The hard part of this site is that it asks for two kinds of chemistry at once. The target is ribosomal protein S18-alanine N-acetyltransferase from Terriglobus, an enzyme that acetylates the N-terminus of a ribosomal protein. The surface in question has a greasy strand patch (Val65, Leu67, Leu146) threaded with acids (Glu70, Glu72, Glu74, Glu110). On one side is a small, polar loop from Arg40 to Pro45, and on the other a stretch around Trp27 and Ala31. A binder has to bury the grease without stranding the charges.

The binder is an antibody Fv, with chains HC and LC. Numbering runs sequentially along each chain, so don't read it as Kabat. Structures and binding changes here all come from computation, and nobody has checked them at the bench.

Target sequence: MIVRPASAADTDDVLAMIRAVPDLPQWGREALAVTTFGVRSAGAPVRRLLVAEDGGKLAGFVQFVVLLDEAELEGMAVQRACRGQGVGRLLLQHAVEIVRADGATRFHLEVRRSNEAALQLYRSAGFVEVGARRSYYAQPVEDALLLQLSLAKNG

Starting antibody, the first reference: VH: EVQLQQSGAELVRPGSSVKISCKGSGYTFDDYAINWVKQRPGQGLEWIGQIDLEDSLTNYNGKFKGKATLTADKSSSTAYMQLSSLTSEDSAVYFCASLHIPRRVIHYFWGQGTSVTVSS VL: DIVLTQSPASLTVSLGQRATISCRASESLGLPFLPLFHWYQQKPGQPPKLLIYRASILASGIPARFSGSGSRTDFTLTINPVEADDVATYYCQQTNFIPPTFGGGTKLEIK

Co-folded model of the target and the binder:
Amino acid sequence: MIVRPASAADTDDVLAMIRAVPDLPQWGREALAVTTFGVRSAGAPVRRLLVAEDGGKLAGFVQFVVLLDEAELEGMAVQRACRGQGVGRLLLQHAVEIVRADGATRFHLEVRRSNEAALQLYRSAGFVEVGARRSYYAQPVEDALLLQLSLAKNG
Amino acid sequence: EVQLQQSGAELVRPGSSVKISCKGSGYTFDDYAINWVKQRPGQGLEWIGQIDLEDSLTNYNGKFKGKATLTADKSSSTAYMQLSSLTSEDSAVYFCASLHIPRRVIHYFWGQGTSVTVSS
Amino acid sequence: DIVLTQSPASLTVSLGQRATISCRASESLGLPFLPLFHWYQQKPGQPPKLLIYRASILASGIPARFSGSGSRTDFTLTINPVEADDVATYYCQQTNFIPPTFGGGTKLEIK
């Protein structure tokens, strides 16, 4: 199992995983490609996209953004056949390392309140609840929990 | 305080070119990017492109590639936009707007606008 | 390009009442902490003036009767109470995706 930056060749596989998880932002192909692989622009965030690969097949992805001293995890999914093998933990560990190296002091995310597997993963990585947003998700309607990891710099 | 002074109104013929200036004061030039925005009555606001004043890296809205050219002159603290092959569709007010790169994204300081009228 | 659809295109309210302007994005504009979505006010002959940034944060010098909310695709500007000085056109903007795009505008008028 290897975690690496996505390339443009991974775009269709990542989109398929996004479409399989309705709670994730449902970006179009062009939007995902431009913000991930396009030329950087002042005032626009640069999204990072990591994929987990096993034998040439994608097992999962994580997408996150850094803006100023803050970062936000925008989406993470693991292929159903690959769940329960620590793929999500591996992706998250790599994301945290990159976010810290990029200079962020806080890493944010939201998660469906009832998603206990994801909550356990995030809490084990040191994320703590800092709020909630009512009726954020649909089908079914449900609150999001807002989680934050402190990445305080020495210094 | 950042202040942007744009060049004056332009009356030009179809097929010609025009170059609009945007001179900044009250800031460290290299810390900013200059965005350009077009506004026609009834068409709202359209982003044309951006020039990063540190390295002169440009990004253009695809609709304006070949139409607009963005440059900057550090010695005069001035950014420029040249519009080429002018048609009546280019008649508009053009704004420059500075963006503070270290704080990124959200604090545009706008110039007063430059009216361009293309008449035959 | 990300399309921002504002509604209504024109809004007439009485002084002291609430005005609500909606903007819908064709793509998700991020998460609750980093929604790169902004509101502007523009009066004739003037450049746009920033009211709200990151969906909900009031810009410096803007009165608290302006507020913003929303995330992902659905955003709202609220003016409450509406005052005479608020007669203007209002634009939403996203800066999350290149190119940055603006909504089509909402003209606010007072009865």
């Amino acid at each position: 199992m290897i975690v690496r930056p996505a390339s443009a060749a991974d775009t269709d596989d990542v989109l398929a995983m996004i479409r399989a998880v309705p709670d994730l932002p449902q970006w179009g192909r062009e939007a995902l490609a431009v913000t991930t692989f396009g030329v950087r622009s002042a005032g626009a965030p640069v999204r990072r996209l990591l994929v987990a690969e096993d034998g040439g097949k994608l097992a999962g992805f994580v997408q996150f953004v850094v803006l100023l001293d803050e970062a936000e995890l925008e989406g993470m999914a693991v292929q159903r056949a690959c769940r329960g093998q620590g793929v999500g933990r591996l992706l998250l560990q790599h994301a945290v390392e990159i976010v810290r190296a990029d200079g962020a002091t806080r890493f944010h995310l939201e998660v469906r309140r009832s998603n206990e597997a994801a909550l356990q993963l995030y809490r084990s990585a040191g994320f703590v609840e800092v709020g909630a947003r009512r009726s954020y998700y649909a089908q079914p309607v449900e609150d999001a929990l807002l989680l934050q990891l402190s990445l305080a710099k020495n210094g | 305080e950042v202040q942007l002074q744009q060049s004056g109104a332009e009356l030009v013929r179809p097929g010609s070119s025009v170059k609009i200036s945007c001179k900044g004061s009250g800031y460290t030039f290299d810390d900013y990017a200059i965005n350009w925005v077009k506004q026609r009555p009834g068409q709202g606001l359209e982003w044309i492109g951006q020039i990063d004043l540190e390295d002169s890296l440009t990004n253009y809205n695809g609709k304006f590639k070949g139409k607009a050219t963005l440059t900057a002159d550090k010695s005069s603290s001035t950014a420029y936009m040249q519009l080429s092959s002018l048609t009546s569709e280019d008649s508009a007010v053009y704004f420059c707007a500075s963006l503070h790169i270290p704080r990124r994204v959200i604090h545009y300081f706008w110039g007063q606008g430059t009216s361009v009228t293309v008449s035959s | 390009d990300i399309v921002l659809t504002q509604s209504p295109a024109s809004l007439t309210v009485s002084l002291g009442q609430r005005a609500t302007i909606s903007c819908r994005a064709s793509e998700s504009l991020g998460l609750p902490f980093l929604p790169l979505f902004h509101w502007y006010q523009q009066k004739p002959g003037q450049p746009p003036k920033l009211l709200i940034y990151r969906a909900s944060i009031l810009a410096s010098g803007i009165p608290a009767r302006f507020s913003g909310s929303g995330s992902r695709t659905d955003f709202t500007l609220t003016i409450n109470p509406v005052e005479a000085d608020d007669v203007a056109t209002y634009y939403c903007q996203q800066t999350n995706f290149i190119p940055p795009t603006f909504g089509g505008g909402t003209k606010l008028e007072i009865k």

Step 1 was LC Pro32→Tyr/LC Ile98→Leu. Should this pair be adopted, the target is predicted to be held more weakly, so the reference stayed. Pro32, in CDR-L1, sat against the target's Glu110, Arg133, Tyr136 and Leu146, while Ile98, in CDR-L3, touched Ser41. The variant's pose was too uncertain to read new contacts from. My inference is that Tyr, much bulkier than Pro, had trouble fitting that pocket as it stood.

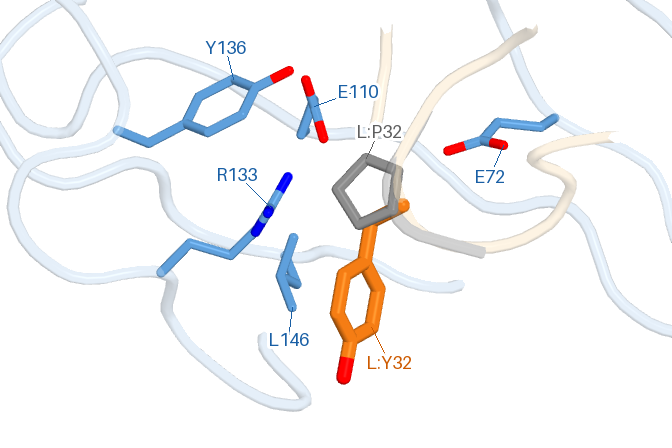
LC Pro32→Tyr with the target's Glu72, Glu110, Arg133, Tyr136 and Leu146; old side chain gray, new one orange, target residues blue. These views use one predicted model apiece and draw its polar contacts as dashes; the discussion ignores those that don't recur across predictions.

Step 2 was LC Ser28→Asp/LC Phe97→Thr. As a result, affinity toward the target was predicted to be lost, and by a wide margin; the reference was kept. Phe97, in CDR-L3, had lain against the target's Trp27, Ala31 and Thr35. Ser28, in CDR-L1, touched Pro25 and paired through its backbone with Trp27. No reliable pose came back for the variant. Thr is small and has no ring, so it probably can't replace the aromatic surface Phe offered Trp27.

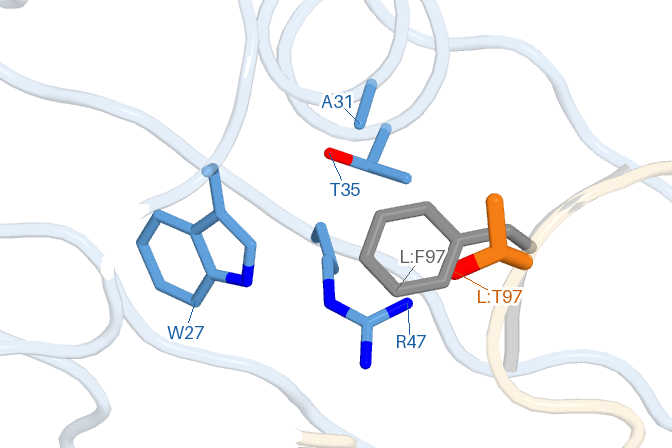
LC Phe97→Thr with the target's Trp27, Ala31, Thr35 and Arg47.

Step 3 was HC Leu57→Gly/HC Arg104→Lys/LC Pro32→Phe. The way I see it, this set is a heavy predicted loss for binding, and the reference didn't move. Leu57 (CDR-H2) only grazed the target's Arg40, and Arg104 (CDR-H3) had no lasting contact, so Pro32 was the one with most to lose: Glu110, Arg133, Tyr136 and Leu146. The new pose couldn't be trusted. Phe is also far larger than Pro, which may again have been a problem of room.

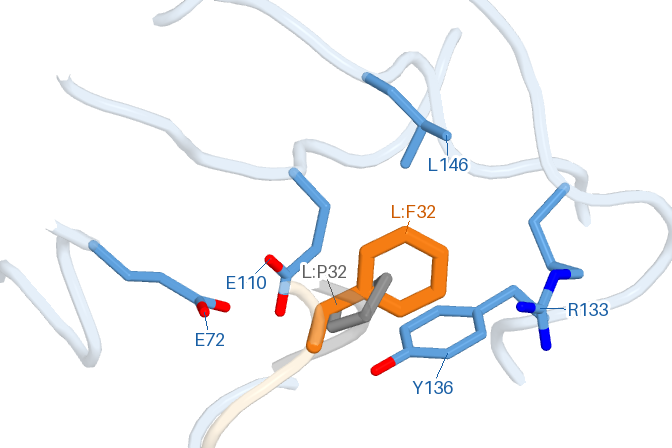
LC Pro32→Phe with the target's Glu72, Glu110, Arg133, Tyr136 and Leu146.

Step 4 was HC Leu57→Phe/HC Arg104→Ile/LC Gly30→Lys. Of the two, the reference and this variant, the better binder by prediction is the reference, by a lot, so it carried on. None of the three positions had done much: Leu57 brushed Arg40, Arg104 held nothing steadily, and Gly30 (CDR-L1) came near the target's Glu74. A Lys near Glu74 looks attractive on charge alone, yet the variant gave no dependable pose, and the old contacts don't explain so large a drop.

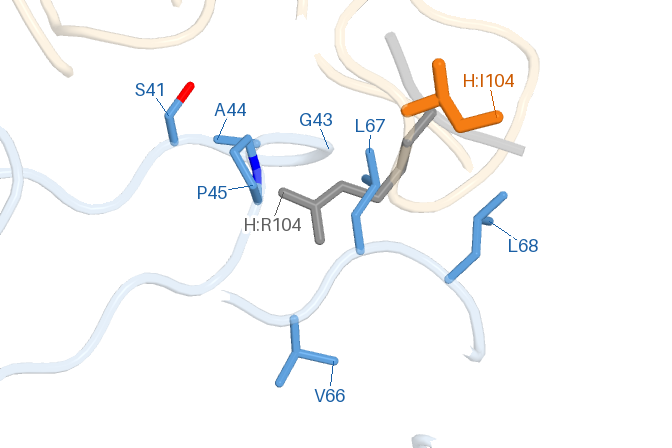
HC Arg104→Ile with the target's Ser41, Gly43, Ala44, Pro45, Val66, Leu67 and Leu68.

Step 5 was HC Gln50→Met/HC Arg103→Leu. The likely effect is that binding gets much weaker, again a prediction, and the reference was retained. Gln50, in CDR-H2, hydrogen-bonded through its side chain to Ser41 and to the backbone of Ala42, and also touched Ala42. Arg103 (CDR-H3) made only faint contact with Leu68. The variant's own pose was unreliable, but Met has no amide, so those hydrogen bonds presumably went unreplaced.

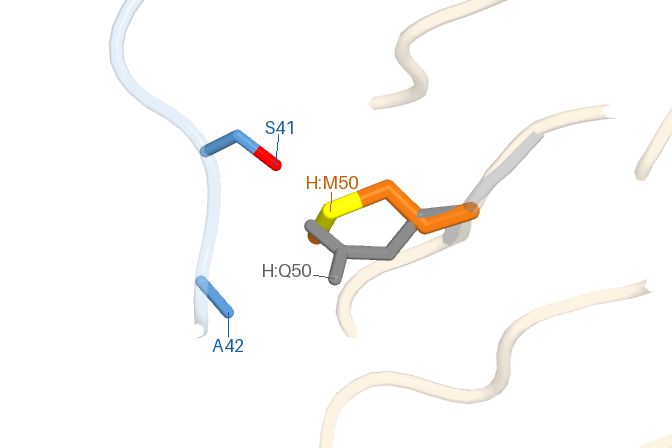
HC Gln50→Met, laid onto the earlier design's pose, with the target's Ser41 and Ala42.

Step 6 was LC Glu27→Tyr/LC Arg54→Ser. Should both be adopted, the target is expected to be held far more weakly; the reference stood. Glu27 (CDR-L1) had touched Trp27 and Ala31 and hydrogen-bonded to the backbone of Gly28. Arg54 (CDR-L2) formed a salt bridge with the target's Glu70. The variant's contacts couldn't be resolved, but uncharged Ser can't make that salt bridge, which likely contributed.

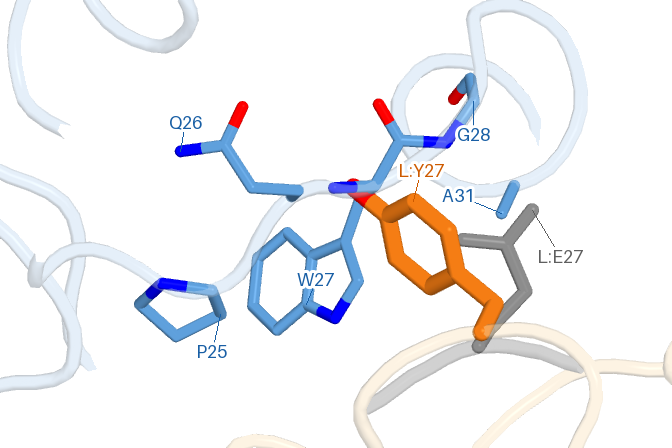
LC Glu27→Tyr, laid onto the earlier design's pose, with the target's Pro25, Gln26, Trp27, Gly28 and Ala31.

Step 7 was HC Ile101→Leu/LC Leu31→Gly/LC Pro32→Tyr/LC Thr95→Gly. As a result, affinity was predicted to be gained, and all four changes went into the reference. Leu31 had been pressed against Glu72, Glu74 and Glu110; Gly31 merely skims them. Tyr32 now touched Arg133 and Leu146 and added a backbone hydrogen bond to Glu72. Leu101 (CDR-H3) kept its contact with Ala42, and position 95 still only grazed Pro45. Elsewhere, HC Arg104 picked up a salt bridge with Asp69. Perhaps the small Gly next door made room for Tyr32, which had been on the losing side in step 1, but four changes came together and none can claim the credit.

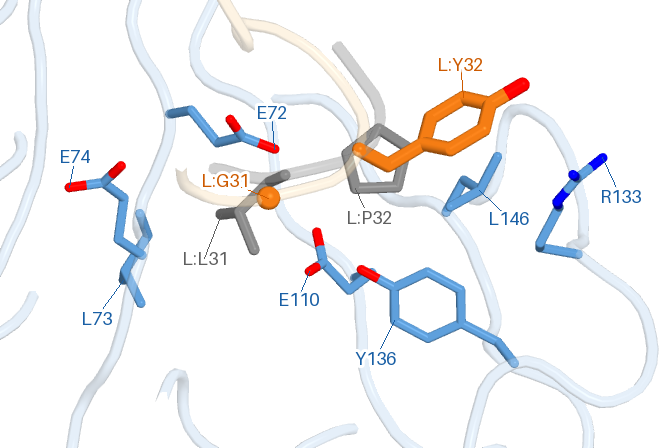
LC Pro32→Tyr and LC Leu31→Gly with the target's Glu72, Leu73, Glu74, Glu110, Arg133, Tyr136 and Leu146.

Step 8 was HC Arg104→Lys/LC Ala59→Glu/LC Ile98→Thr. The way I see it, this set is a predicted gain for binding, and it became the reference. It's an odd one: Arg104 gave up its Asp69 salt bridge and its contact with Leu68, and Lys104 ended near the target's Arg106, a like charge. Glu59 (CDR-L2) touched nothing steadily, as Ala59 had. Thr98 swapped contact with Arg40 and Ser41 for a hydrogen bond to Ser41. A polar side chain suits that polar loop, which may have helped, but the contacts don't really account for the gain.

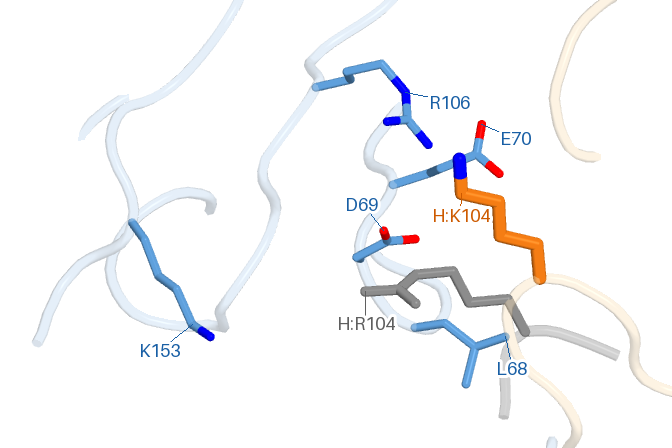
HC Arg104→Lys with the target's Leu68, Asp69, Glu70, Arg106 and Lys153.

Step 9 was HC Val105→Leu/LC Phe97→Asn. Of the reference and this variant, the better predicted binder is clearly the reference, which stayed. Val105 (CDR-H3) had little more than a brush with Leu68, whereas Phe97 lay against Ala31 and Val34. No pose for the variant was firm enough to interpret. Asn is polar where the target is nonpolar, a plausible part of the loss.

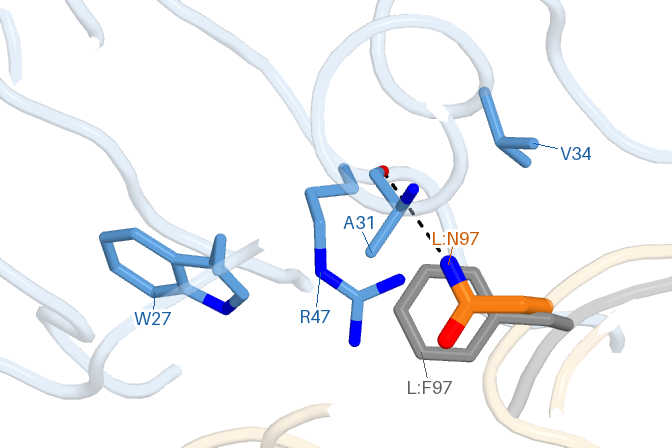
LC Phe97→Asn with the target's Trp27, Ala31, Val34 and Arg47.

Step 10 was LC Leu34→Ile/LC Leu36→Glu/LC Asn96→Leu. The likely effect is much weaker binding, as predicted, so nothing was carried forward. Ile34 kept all of Leu34's contacts (Leu67, Glu70, Ala71, Glu72) and added Val65. Leu96 gained Pro45 but dropped the backbone hydrogen bond to Arg47. Glu36 kept Pro45 and lost Leu67. Putting a charge where a greasy side chain had met Leu67 is my best guess at the trouble, though the three weren't separated.

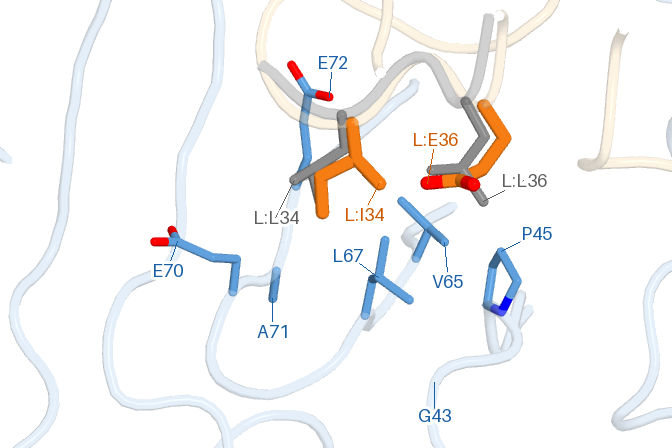
LC Leu34→Ile and LC Leu36→Glu with the target's Gly43, Pro45, Val65, Leu67, Glu70, Ala71 and Glu72.

Step 11 was HC Lys104→Trp/LC Phe33→Asn. Should it be adopted, the target is predicted to be held more weakly, and the reference remained. Trp104 did gain contact with Leu67, Leu68 and Glu70. Phe33 (CDR-L1), however, had touched Glu72, His108 and Leu146 and paired through its backbone with Glu72; Asn33 kept only His108. Small, polar Asn probably covers the greasy Leu146 poorly, and Trp104 didn't make up for it.

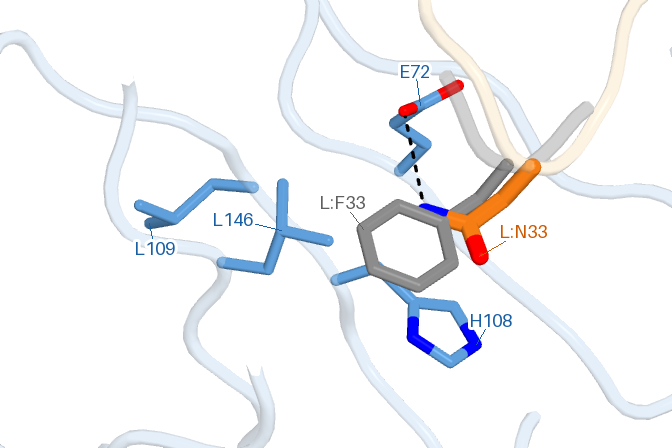
LC Phe33→Asn with the target's Glu72, His108, Leu109 and Leu146.

Step 12 was HC Asp52→Tyr/HC Leu101→Phe/HC Lys104→Arg. As a result, affinity was predicted to be lost heavily, and the reference held. On paper the contacts improved. Tyr52 (CDR-H2) reached Arg40 and Ala42, Phe101 met Ala42, Gly43 and Leu68, and Arg104 formed a salt bridge with Glu70 while staying near the like-charged Arg106. The one listed loss was LC Thr98's hydrogen bond to Ser41. That seems too little to explain the size of the drop.

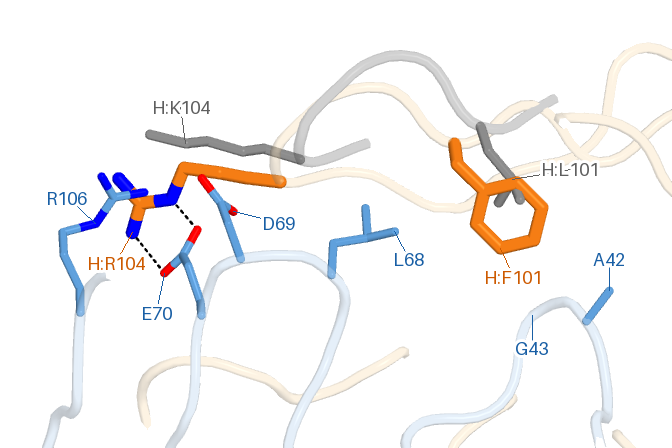
HC Lys104→Arg and HC Leu101→Phe with the target's Ala42, Gly43, Leu68, Asp69, Glu70 and Arg106.

Step 13 was HC Asp52→Tyr/LC Glu27→Asn/LC Phe97→Met. The way I see it, this is a large predicted loss for binding, and the reference was unchanged. Glu27 had been hydrogen-bonded to the backbone of Gly28 and in touch with Ala31; Phe97 covered Ala31 and Val34; Asp52 just grazed Ala42. The variant's pose was too doubtful to compare. Met is greasy but not aromatic, so the lost ring may matter, though any of the three could be to blame.

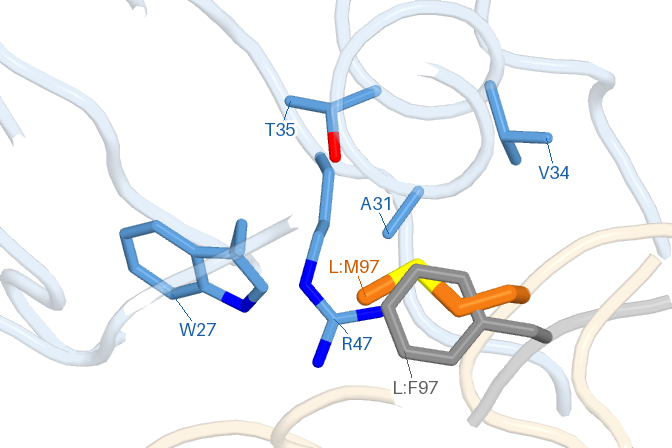
LC Phe97→Met with the target's Trp27, Ala31, Val34, Thr35 and Arg47.

Step 14 was HC Ala33→Arg/LC Tyr32→Trp. Of the two, the better binder by prediction is the reference, by a wide margin, and it was kept. Trp32 reproduced Tyr32's contacts exactly: Arg133, Leu146 and the backbone hydrogen bond to Glu72. Arg33 (CDR-H1) gained fuller contact with Ala42, while Thr98's hydrogen bond to Ser41 disappeared. The extra bulk bought no new contact at position 32, but that alone doesn't explain a loss this big.

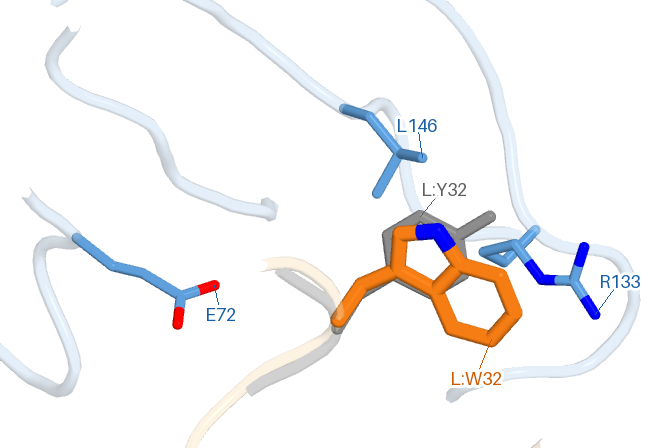
LC Tyr32→Trp with the target's Glu72, Arg133 and Leu146.

Step 15 was HC His100→Asp/LC Asn96→Phe. The likely effect is stronger binding, as modelled, and both changes joined the reference. Asn96 had only its backbone hydrogen bond to Arg47. Phe96 kept that and spread over Pro45, Arg47 and Val65. Position 100 (CDR-H3) had no steady contact before or after. A large aromatic suits the nonpolar Pro45 and Val65, which is the likeliest source of the gain.

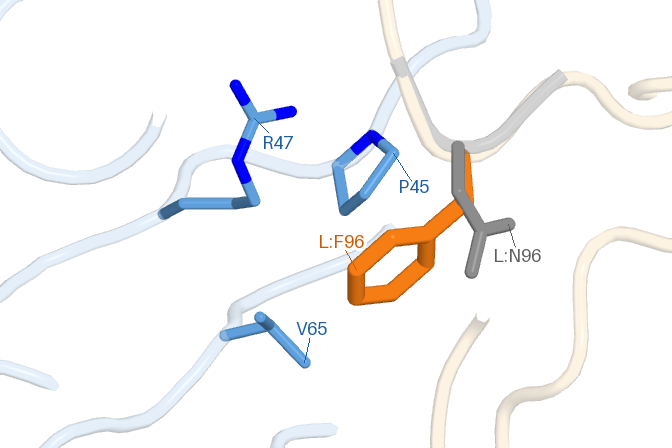
LC Asn96→Phe with the target's Pro45, Arg47 and Val65.

Step 16 was HC Val105→Tyr/LC Leu34→Ile/LC Thr98→Leu. Should these be adopted, the target is predicted to be held more tightly, and they entered the reference. Ile34 kept Leu67, Glu70, Ala71 and Glu72 and regained a backbone hydrogen bond to Glu72. Leu98 traded Thr98's hydrogen bond for contact with Ser41 and Ala44. Tyr105, like Val105, held nothing steadily. There was a cost, since LC Arg72 lost its salt bridge with Glu110. Leu98's greasier contact with Ala44 may have helped, but the set can't be split.

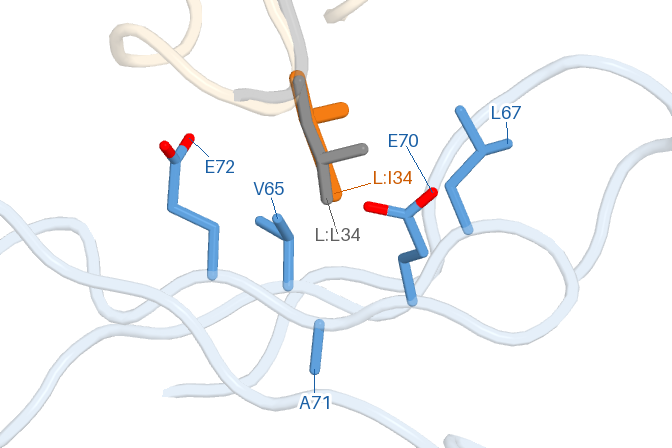
LC Leu34→Ile with the target's Val65, Leu67, Glu70, Ala71 and Glu72.

That last reference is the best design overall, predicted to bind far better than the starting antibody: VH: EVQLQQSGAELVRPGSSVKISCKGSGYTFDDYAINWVKQRPGQGLEWIGQIDLEDSLTNYNGKFKGKATLTADKSSSTAYMQLSSLTSEDSAVYFCASLDLPRKYIHYFWGQGTSVTVSS VL: DIVLTQSPASLTVSLGQRATISCRASESLGGYFIPLFHWYQQKPGQPPKLLIYRASILESGIPARFSGSGSRTDFTLTINPVEADDVATYYCQQGFFLPPTFGGGTKLEIK

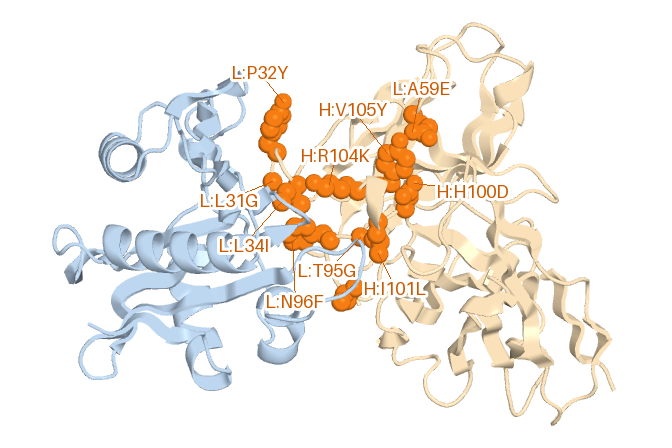
The whole final complex, target pale blue and binder pale orange, with the side chains that differ from the start as orange spheres.

So what do the predictions favor here? Mostly a light chain that covers the greasy patches with well-fitted nonpolar side chains. At LC 97, keep Phe: Thr, Asn and Met all appeared in large losses, though never alone. At LC 96, Phe over Pro45 and Val65 came with a gain, while Leu came in a losing set. LC Phe33 and Leu36 look worth keeping greasy, since Asn and Glu there went with losses. LC 32 favors Tyr, but only once Gly31 was beside it; Phe lost before that change, and Trp lost after it.

The polar spots want specific partners. HC Gln50 serves the Ser41–Ala42 loop, and LC Glu27 serves the Gly28 backbone; replacing either came with a large predicted loss. LC Arg72 reaches the Asp23 backbone and Tyr136, but it was never varied, so its worth is untested.

Some positions depend on context. LC Leu98 lost early and won late, Ile34 did the same, and HC Lys104 was in one losing set before it joined a winning one. In the final model Lys104 bridges to Asp69, while Arg, Trp and Ile there all came with losses. What to avoid is charge set against Pro45 and Leu67, small or polar stand-ins for the aromatics, and trust in contact gains alone: step 12 added plenty and was still predicted to be much worse.